The target is a pentatricopeptide repeat-containing protein from Pentapetalae.

Target sequence: MNEDGVCVPSNHTYNILLGMFMKLGRMEIVKEIWNDIKGPDLDSYTLLIHGLCEKQKWKEACQFFDEMIERGLLPQNVTFETLYKGLIQSDKLRTWRRLKKKLDEESITFGSEFQNYNLKPYRR

Starting nanobody, numbered sequentially along the chain: QVQLVESGGGLVQAGGSLRLSCAASGSISSDYIMGWYRQAPGKQRELVATIDDDGLTLYADSVKGRFTISRDNAKNTVYLQMNSLKPEDTAVYYCRHYDLEYDTDLSYWGQGTQVTVSS

Predicted starting complex, target first:
């Protein structure tokens, strides 16, 4: 539901617009759309982070990844792997280590399953 | 200082398997990423696989499902098991150790080991 009697676009509508203008490379419009969303959901962050990764805007992608985690939104495995791969390939391993540490800490805060969701298992 | 010694490269027919080893010695930190990169003639060096001190792995899409990175902490050695090899896998394979313990961006590379996959 929107504000009292005022019809505002749904997150689904905003997410379609985000995806479209990301594909067109119109980042100034993407920024305006993002600022209009009052409560971005997991799909909103996923679209933005993946689009930023495609354009190799690693600093911005990390900032929104941080924000997503701080809001208690758990990244999908594909988002985690995409950012991890991009940061490793761009030789930004210290940045990746900071993000992984933050993700591990939030996992403890919100429950023990966070790191196990959609991540490839490894031997421990 | 970290020193890396690679072994296990060679010539193999398509469909075959090889296992690369990378033994690390010296002042090895408790916070690191190790991995394998490869460089084919005329191409840029590309990531193959990584493993960190927690055992978290990452694979390039081109090798996913065929290659497995693993480690033996007692020997400070990282392995790359390469199965179902293709001629496209032909390259010099390099081991890398990236030290993350302090605010230094110290990384070390091995000398490389040749992998040649004949059709």
């Amino acid at each position: 539901m929107n504000e009292d009697g005022v019809c505002v676009p749904s997150n689904h509508t905003y997410n379609i617009l985000l995806g479209m203008f990301m594909k067109l490379g119109r980042m100034e419009i993407v920024k305006e759309i993002w600022n209009d969303i009052k409560g971005p959901d997991l799909d909103s962050y996923t679209l933005l982070i993946h689009g930023l990764c495609e354009k190799q805007k690693w600093k911005e992608a990390c900032q929104f990844f941080d924000e997503m985690i701080e809001r208690g939104l758990l990244p999908q495995n594909v988002t985690f792997e995409t950012l991890y791969k991009g940061l490793i390939q761009s030789d930004k391993l210290r940045t990746w280590r900071r993000l992984k540490k933050k993700l591990d800490e939030e996992s403890i805060t919100f429950g023990s399953e966070f790191q196990n969701y959609n991540l490839k298992p490894y031997r421990r | 200082q970290v020193q890396l010694v690679e072994s296990g490269g060679g010539l193999v027919q398509a469909g075959g398997s090889l296992r690369l080893s990378c033994a690390a010695s010296g002042s090895i930190s408790s916070d690191y990423i190790m991995g394998w990169y490869r460089q084919a003639p005329g191409k840029q060096r590309e990531l193959v696989a990584t493993i960190d001190d927690d055992g978290l792995t990452l694979y390039a899409d081109s090798v996913k499902g065929r290659f497995t990175i693993s480690r033996d902490n007692a020997k400070n050695t990282v392995y790359l098991q390469m199965n179902s090899l293709k001629p496209e896998d032909t390259a010099v394979y390099y081991c890398r150790h990236y030290d993350l313990e302090y605010d230094t961006d110290l990384s070390y590379w091995g000398q490389g080991t040749q992998v040649t996959v004949s059709s």

All structures and outcomes here come from computer predictions, not from measurements of binding.

What does I33T+L100K do to the starting nanobody?

Predicted affinity falls sharply, and no reliable pose emerges. Originally, I33 in CDR1 rests against target L93, and L100 in CDR3 against target L93, R94 and R97. Losing nonpolar surface while placing lysine near arginines may explain the drop. The parent sequence, meaning the best so far, changes only when a trial improves on it.

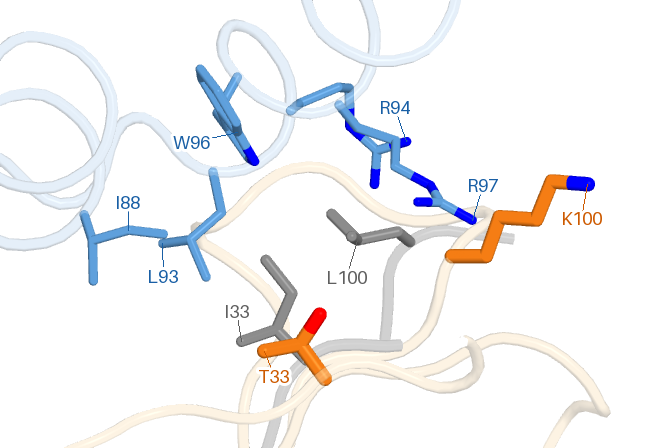
I33T+L100K overlaid on the parent pose, with old side chains gray, new ones orange, and target residues including L93, R94 and R97 blue. These views use one predicted model apiece and draw its polar contacts as dashes; the text goes by what most predictions agree on, which may be fewer bonds.

How does R96I+Y98T in CDR3 fare?

It is predicted to bind far worse, with no dependable pose. Isoleucine cannot keep the salt bridge from binder R96 to target D91, and threonine probably covers target L93 less well than tyrosine.

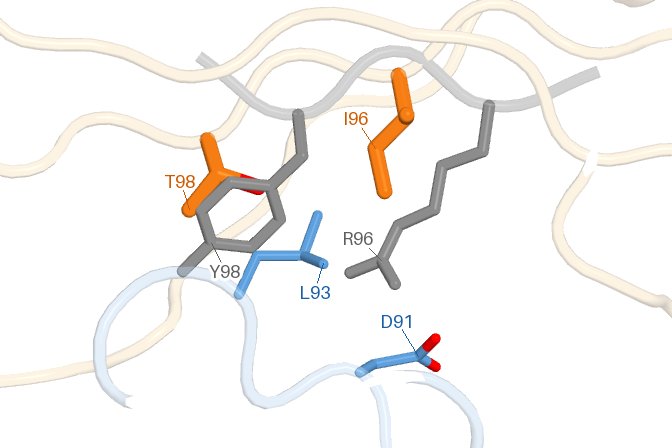
R96I+Y98T with target D91 and L93.

What comes of L58V+E101Y?

Predicted affinity rises, and this becomes the parent sequence. The pose shifts: in CDR2, V58 retains leucine's contacts with target Y84, K85 and I88 and adds Q89, to which binder Y59 gains a backbone hydrogen bond. In CDR3, Y101 makes a backbone hydrogen bond with target K101, where glutamate had no lasting contact. These gains appear to outweigh losses such as binder D31's salt bridge to target R97, though neither change can be credited alone.

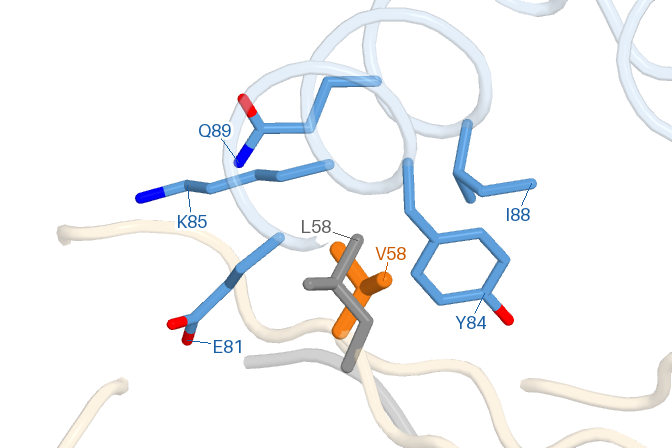
L58V with target Y84, K85, I88 and Q89.

What happens with D53S+T57D+Y59I in CDR2?

Predicted affinity holds about level, so the parent sequence stays. Binder positions 53 and 54 lose their salt bridges to target K100, but binder D31 forms one, perhaps compensating. Position 57 only grazes the target either way, and I59 gives up the hydrogen bond to target Q89.

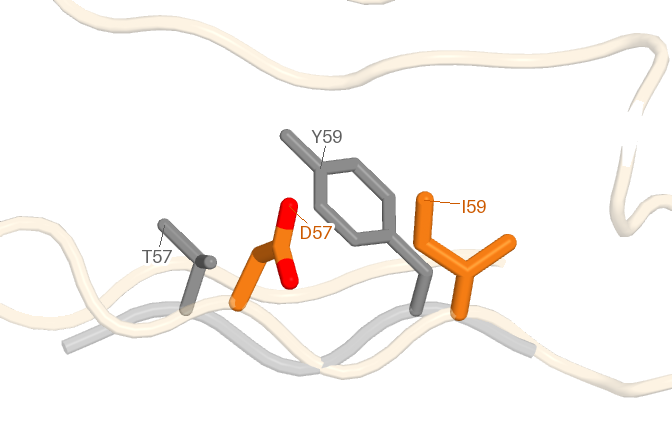
T57D+Y59I, with no target residue near enough to draw.

How about D53Y+D54T+L100I?

This variant is predicted to bind worse. Both CDR2 salt bridges to target K100 go, although Y53 lies against that lysine and hydrogen-bonds to it. Binder L100 spans target W96, R97 and K100, whereas I100 holds only K100. Isoleucine branches nearer the backbone and may fit less well.

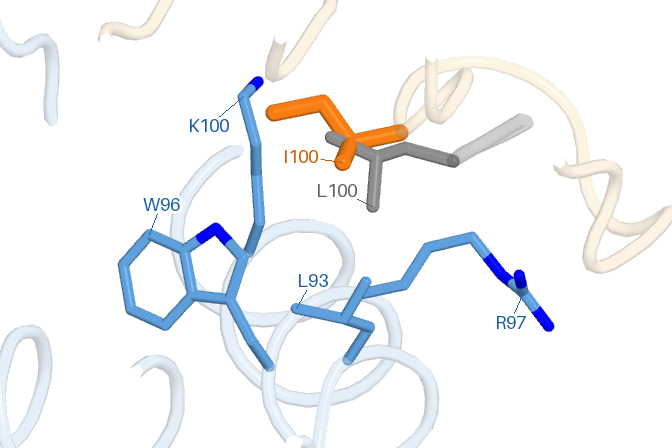
L100I with target W96, R97 and K100.

Where does L56F+T57V+D105S lead?

Predicted affinity drops steeply. In CDR2, F56 keeps target F80 but trades Y84 for W96, K100 and Y122, while V57 has no lasting contact. In CDR3, S105 only brushes target R94, which aspartate lay against. The pose moves and several contacts with target I88 and Q89 vanish, suggesting that the new packing comes at the expense of the old.

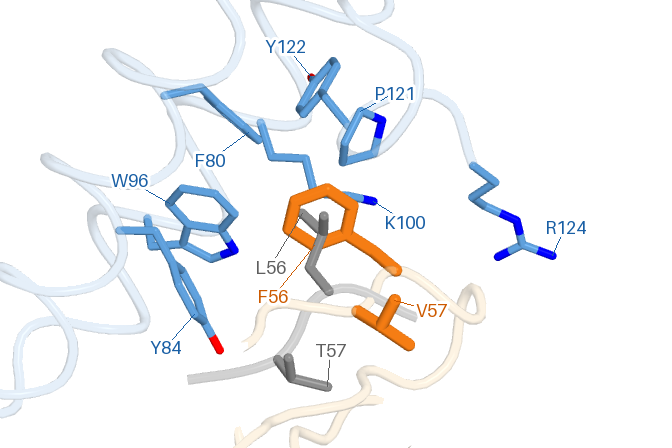
L56F+T57V with target F80, Y84, W96, K100 and Y122.

What is the effect of Y98L+Y102W in CDR3?

The pair is predicted to bind far worse and yields no trustworthy pose. Binder Y98 rests on target L93, while Y102 merely skims target R97. Leucine may be a poor stand-in for the flat ring, though the added bulk at 102 could also matter.

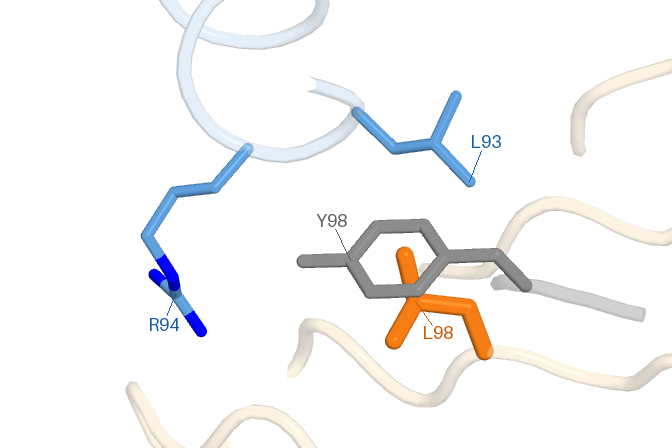
Y98L with target L93 and R94.

How does L56I+Y101F+Y102R turn out?

There is a large fall in predicted affinity. I56 keeps target Y84 but loses F80, F101 lacks the backbone hydrogen bond to target K101, and binder D103 loses its salt bridge to target R94. R102 stays marginal, yet brings positive charge near target R97, which may disturb CDR3.

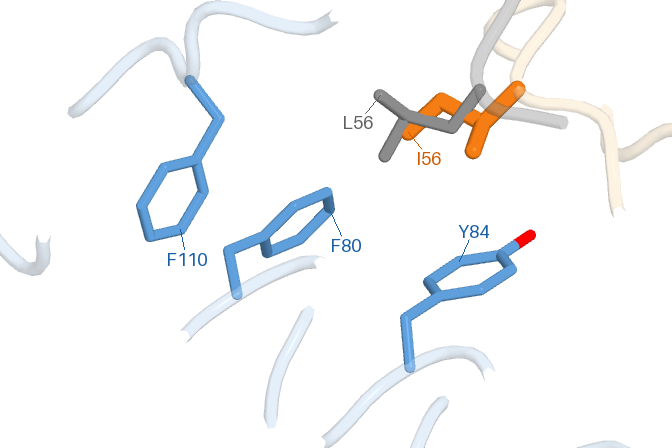
L56I with target F80, Y84 and F110.

What does D53S+D54T+S107D bring?

It is predicted to bind better and becomes the parent sequence. S53 and T54 give up salt bridges to target K100, and position 107 in CDR3 has no steady contact before or after. The gains lie elsewhere: binder D31 pairs with target K100, binder Y98 hydrogen-bonds to target R97, and binder D103 switches from target R94 to K101. Acidic groups may now be better distributed along this basic helix, but the contacts do not show which change is responsible.

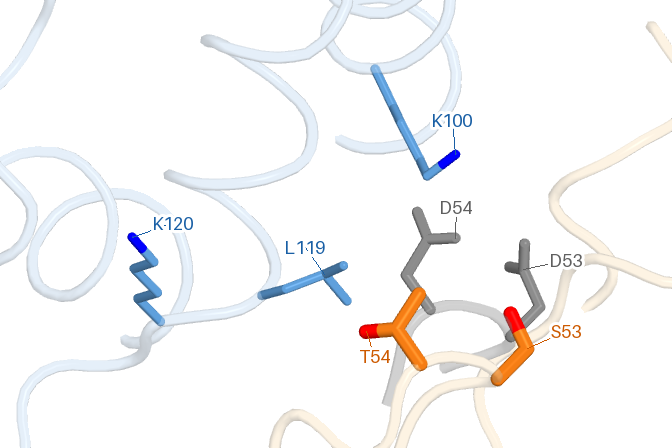
D53S+D54T with target K100, L119 and K120.

What follows from L56F+Y59H+D105W?

Predicted affinity falls a long way. F56 still meets target F80 and Y84, but H59 loses the backbone hydrogen bond to target Q89. W105 cannot replace aspartate's salt bridges to target R94 and R97, a plausible cost, and neighboring CDR3 contacts disappear too.

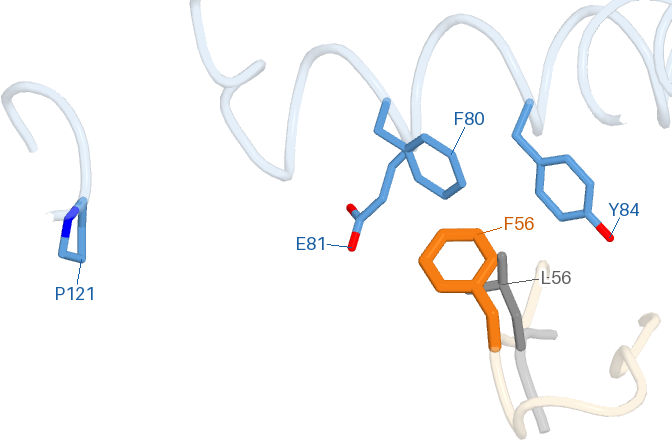
L56F with target F80, E81, Y84 and P121.

How does the nanobody respond to L100W+T104W in CDR3?

It is predicted to bind much worse. W100 keeps target R97 and K100 but misses W96. The hydrogen bonds to target R97 from binder position 104 and Y98 are lost, so the large rings may be crowding the loop out of position.

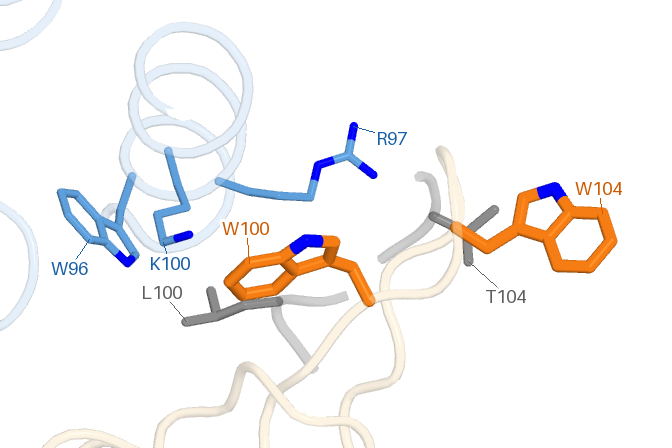
L100W+T104W with target W96, R97 and K100.

What about I33V+L56M+L100K?

Predicted affinity plunges, leaving no reliable pose. In the parent sequence, I33 touches the target only lightly, L56 sits on target F80 and Y84, and L100 lies beside target R97 and K100. Repulsion of the new lysine is one possible cause, inseparable here from the other changes.

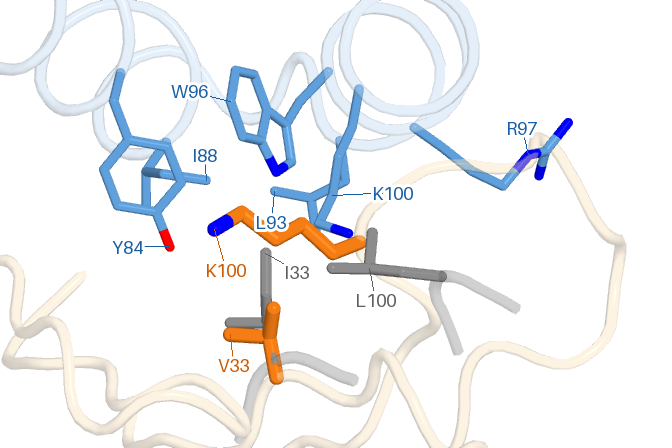
I33V+L100K overlaid on the parent pose, with target I88, L93, W96, R97 and K100.

What does D52G+D99Y do?

The variant is predicted to bind far worse, without a credible pose. D52 in CDR2 only grazes target Y84, as D99 in CDR3 does target R97, so direct contacts explain little. Loop shape or the loss of negative charge may matter.

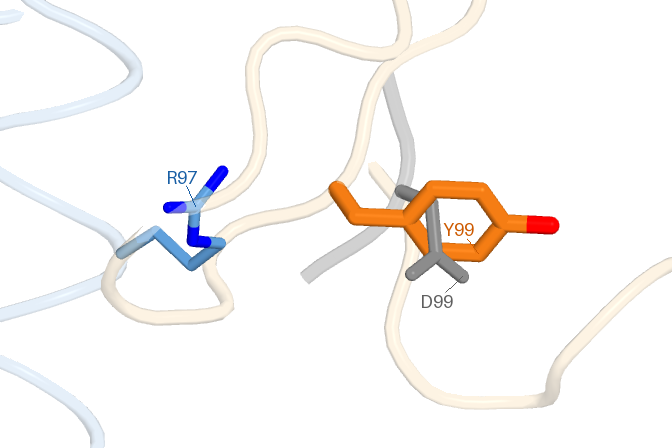
D99Y overlaid on the parent pose, with target R97.

How does Y98W+D99G in CDR3 compare?

Predicted affinity is much lower. W98 covers target L93, R94 and R97 but lacks tyrosine's hydrogen bond to R97, and G99 makes no steady contact. Binder D103 and T104 also lose their polar links to the target, perhaps because glycine loosens the loop or the larger ring displaces it.

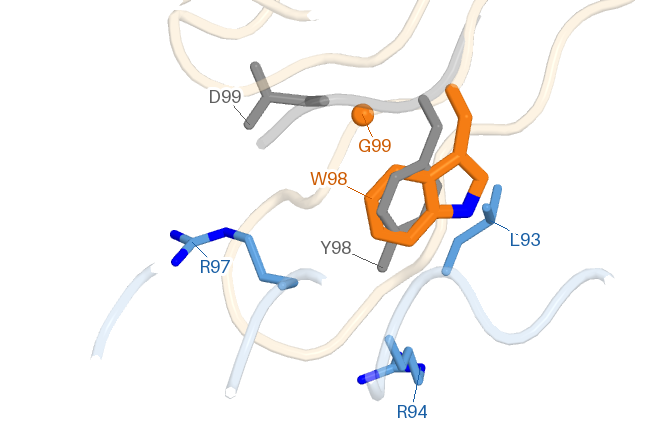
Y98W+D99G with target L93, R94 and R97.

What results from L56I+L100I?

It is predicted to bind worse. I56 loses target F80 and retains Y84, while I100 loses target W96 and K100 and retains R97. Leucine and isoleucine are isomers, so side-chain shape seems to count beyond hydrophobicity.

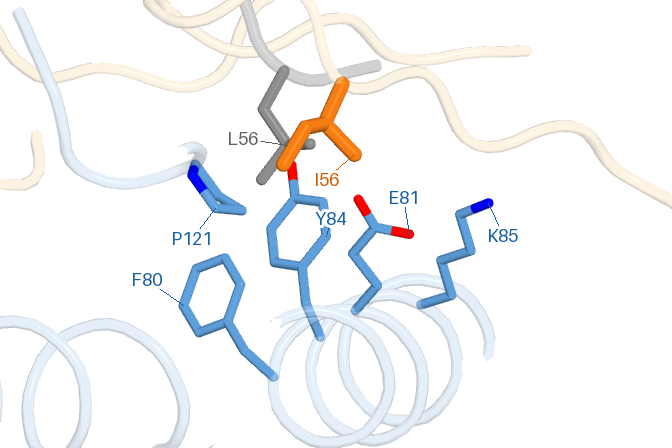
L56I with target F80, Y84 and K85.

What happens with Y98K+Y102F in CDR3?

Predicted affinity falls heavily, and the pose cannot be trusted. Y102F removes only a hydroxyl from a marginal residue. Y98K replaces a ring lying on target L93 and R97 with a positive charge, making it the likelier, though unproven, cause.

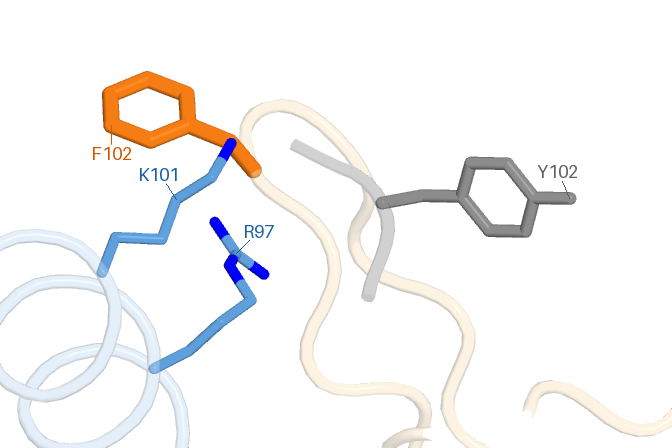
Y102F overlaid on the parent pose, with target R97 and K101.

How does V58Y+L100R+T104R fare?

This variant is predicted to bind far worse, with no dependable pose. Tyrosine may be too large for valine's place among target Y84, K85, I88 and Q89. Both arginines replace residues contacting target R97, where like charges would be expected to repel.

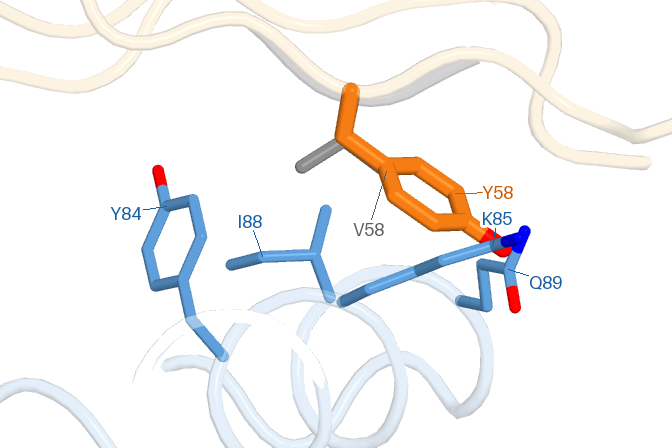
V58Y overlaid on the parent pose, with target Y84, K85, I88 and Q89.

Which design comes out best?

The one carrying D53S+D54T+L58V+E101Y+S107D is predicted to bind far better than the starting nanobody, although its modelled interface is only moderately certain.

Final sequence: QVQLVESGGGLVQAGGSLRLSCAASGSISSDYIMGWYRQAPGKQRELVATIDSTGLTVYADSVKGRFTISRDNAKNTVYLQMNSLKPEDTAVYYCRHYDLYYDTDLDYWGQGTQVTVSS

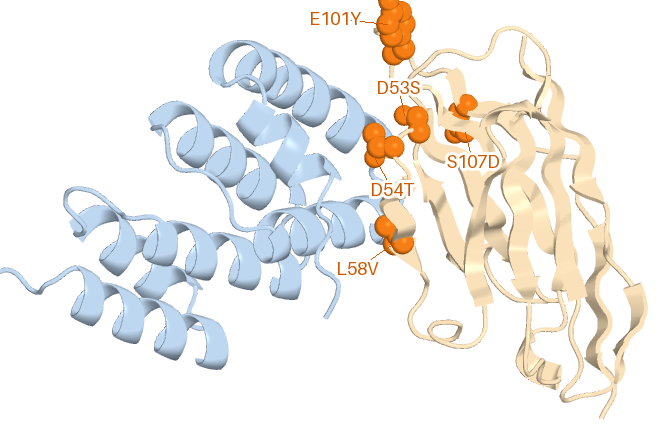
The final complex, with the target pale blue, the binder pale orange and side chains differing from the start as orange spheres.

What does this target want from a binder?

The predictions favor modestly sized nonpolar side chains on the helix bearing target F80, Y84, I88 and Q89: binder L56 and V58, supported by framework L47 and a backbone hydrogen bond from Y59. On the next helix, they favor binder Y98 against target L93 and R97, and binder L100 across target W96, R97 and K100. Every trial replacing L56, Y98 or L100 lowers predicted affinity, though always alongside other changes.

Around that packing, the predictions favor complementary charges: binder D31 with target K100, D103 with target K101, D105 with target R94 and R97, and binder R96 with target D91. Aspartates at binder positions 53 and 54 appear dispensable. They disfavor variants that add positive charge to CDR3 near the basic helix, put bulkier rings at binder positions 56, 58, 98 or 100, or exchange the contacting leucines for isoleucine.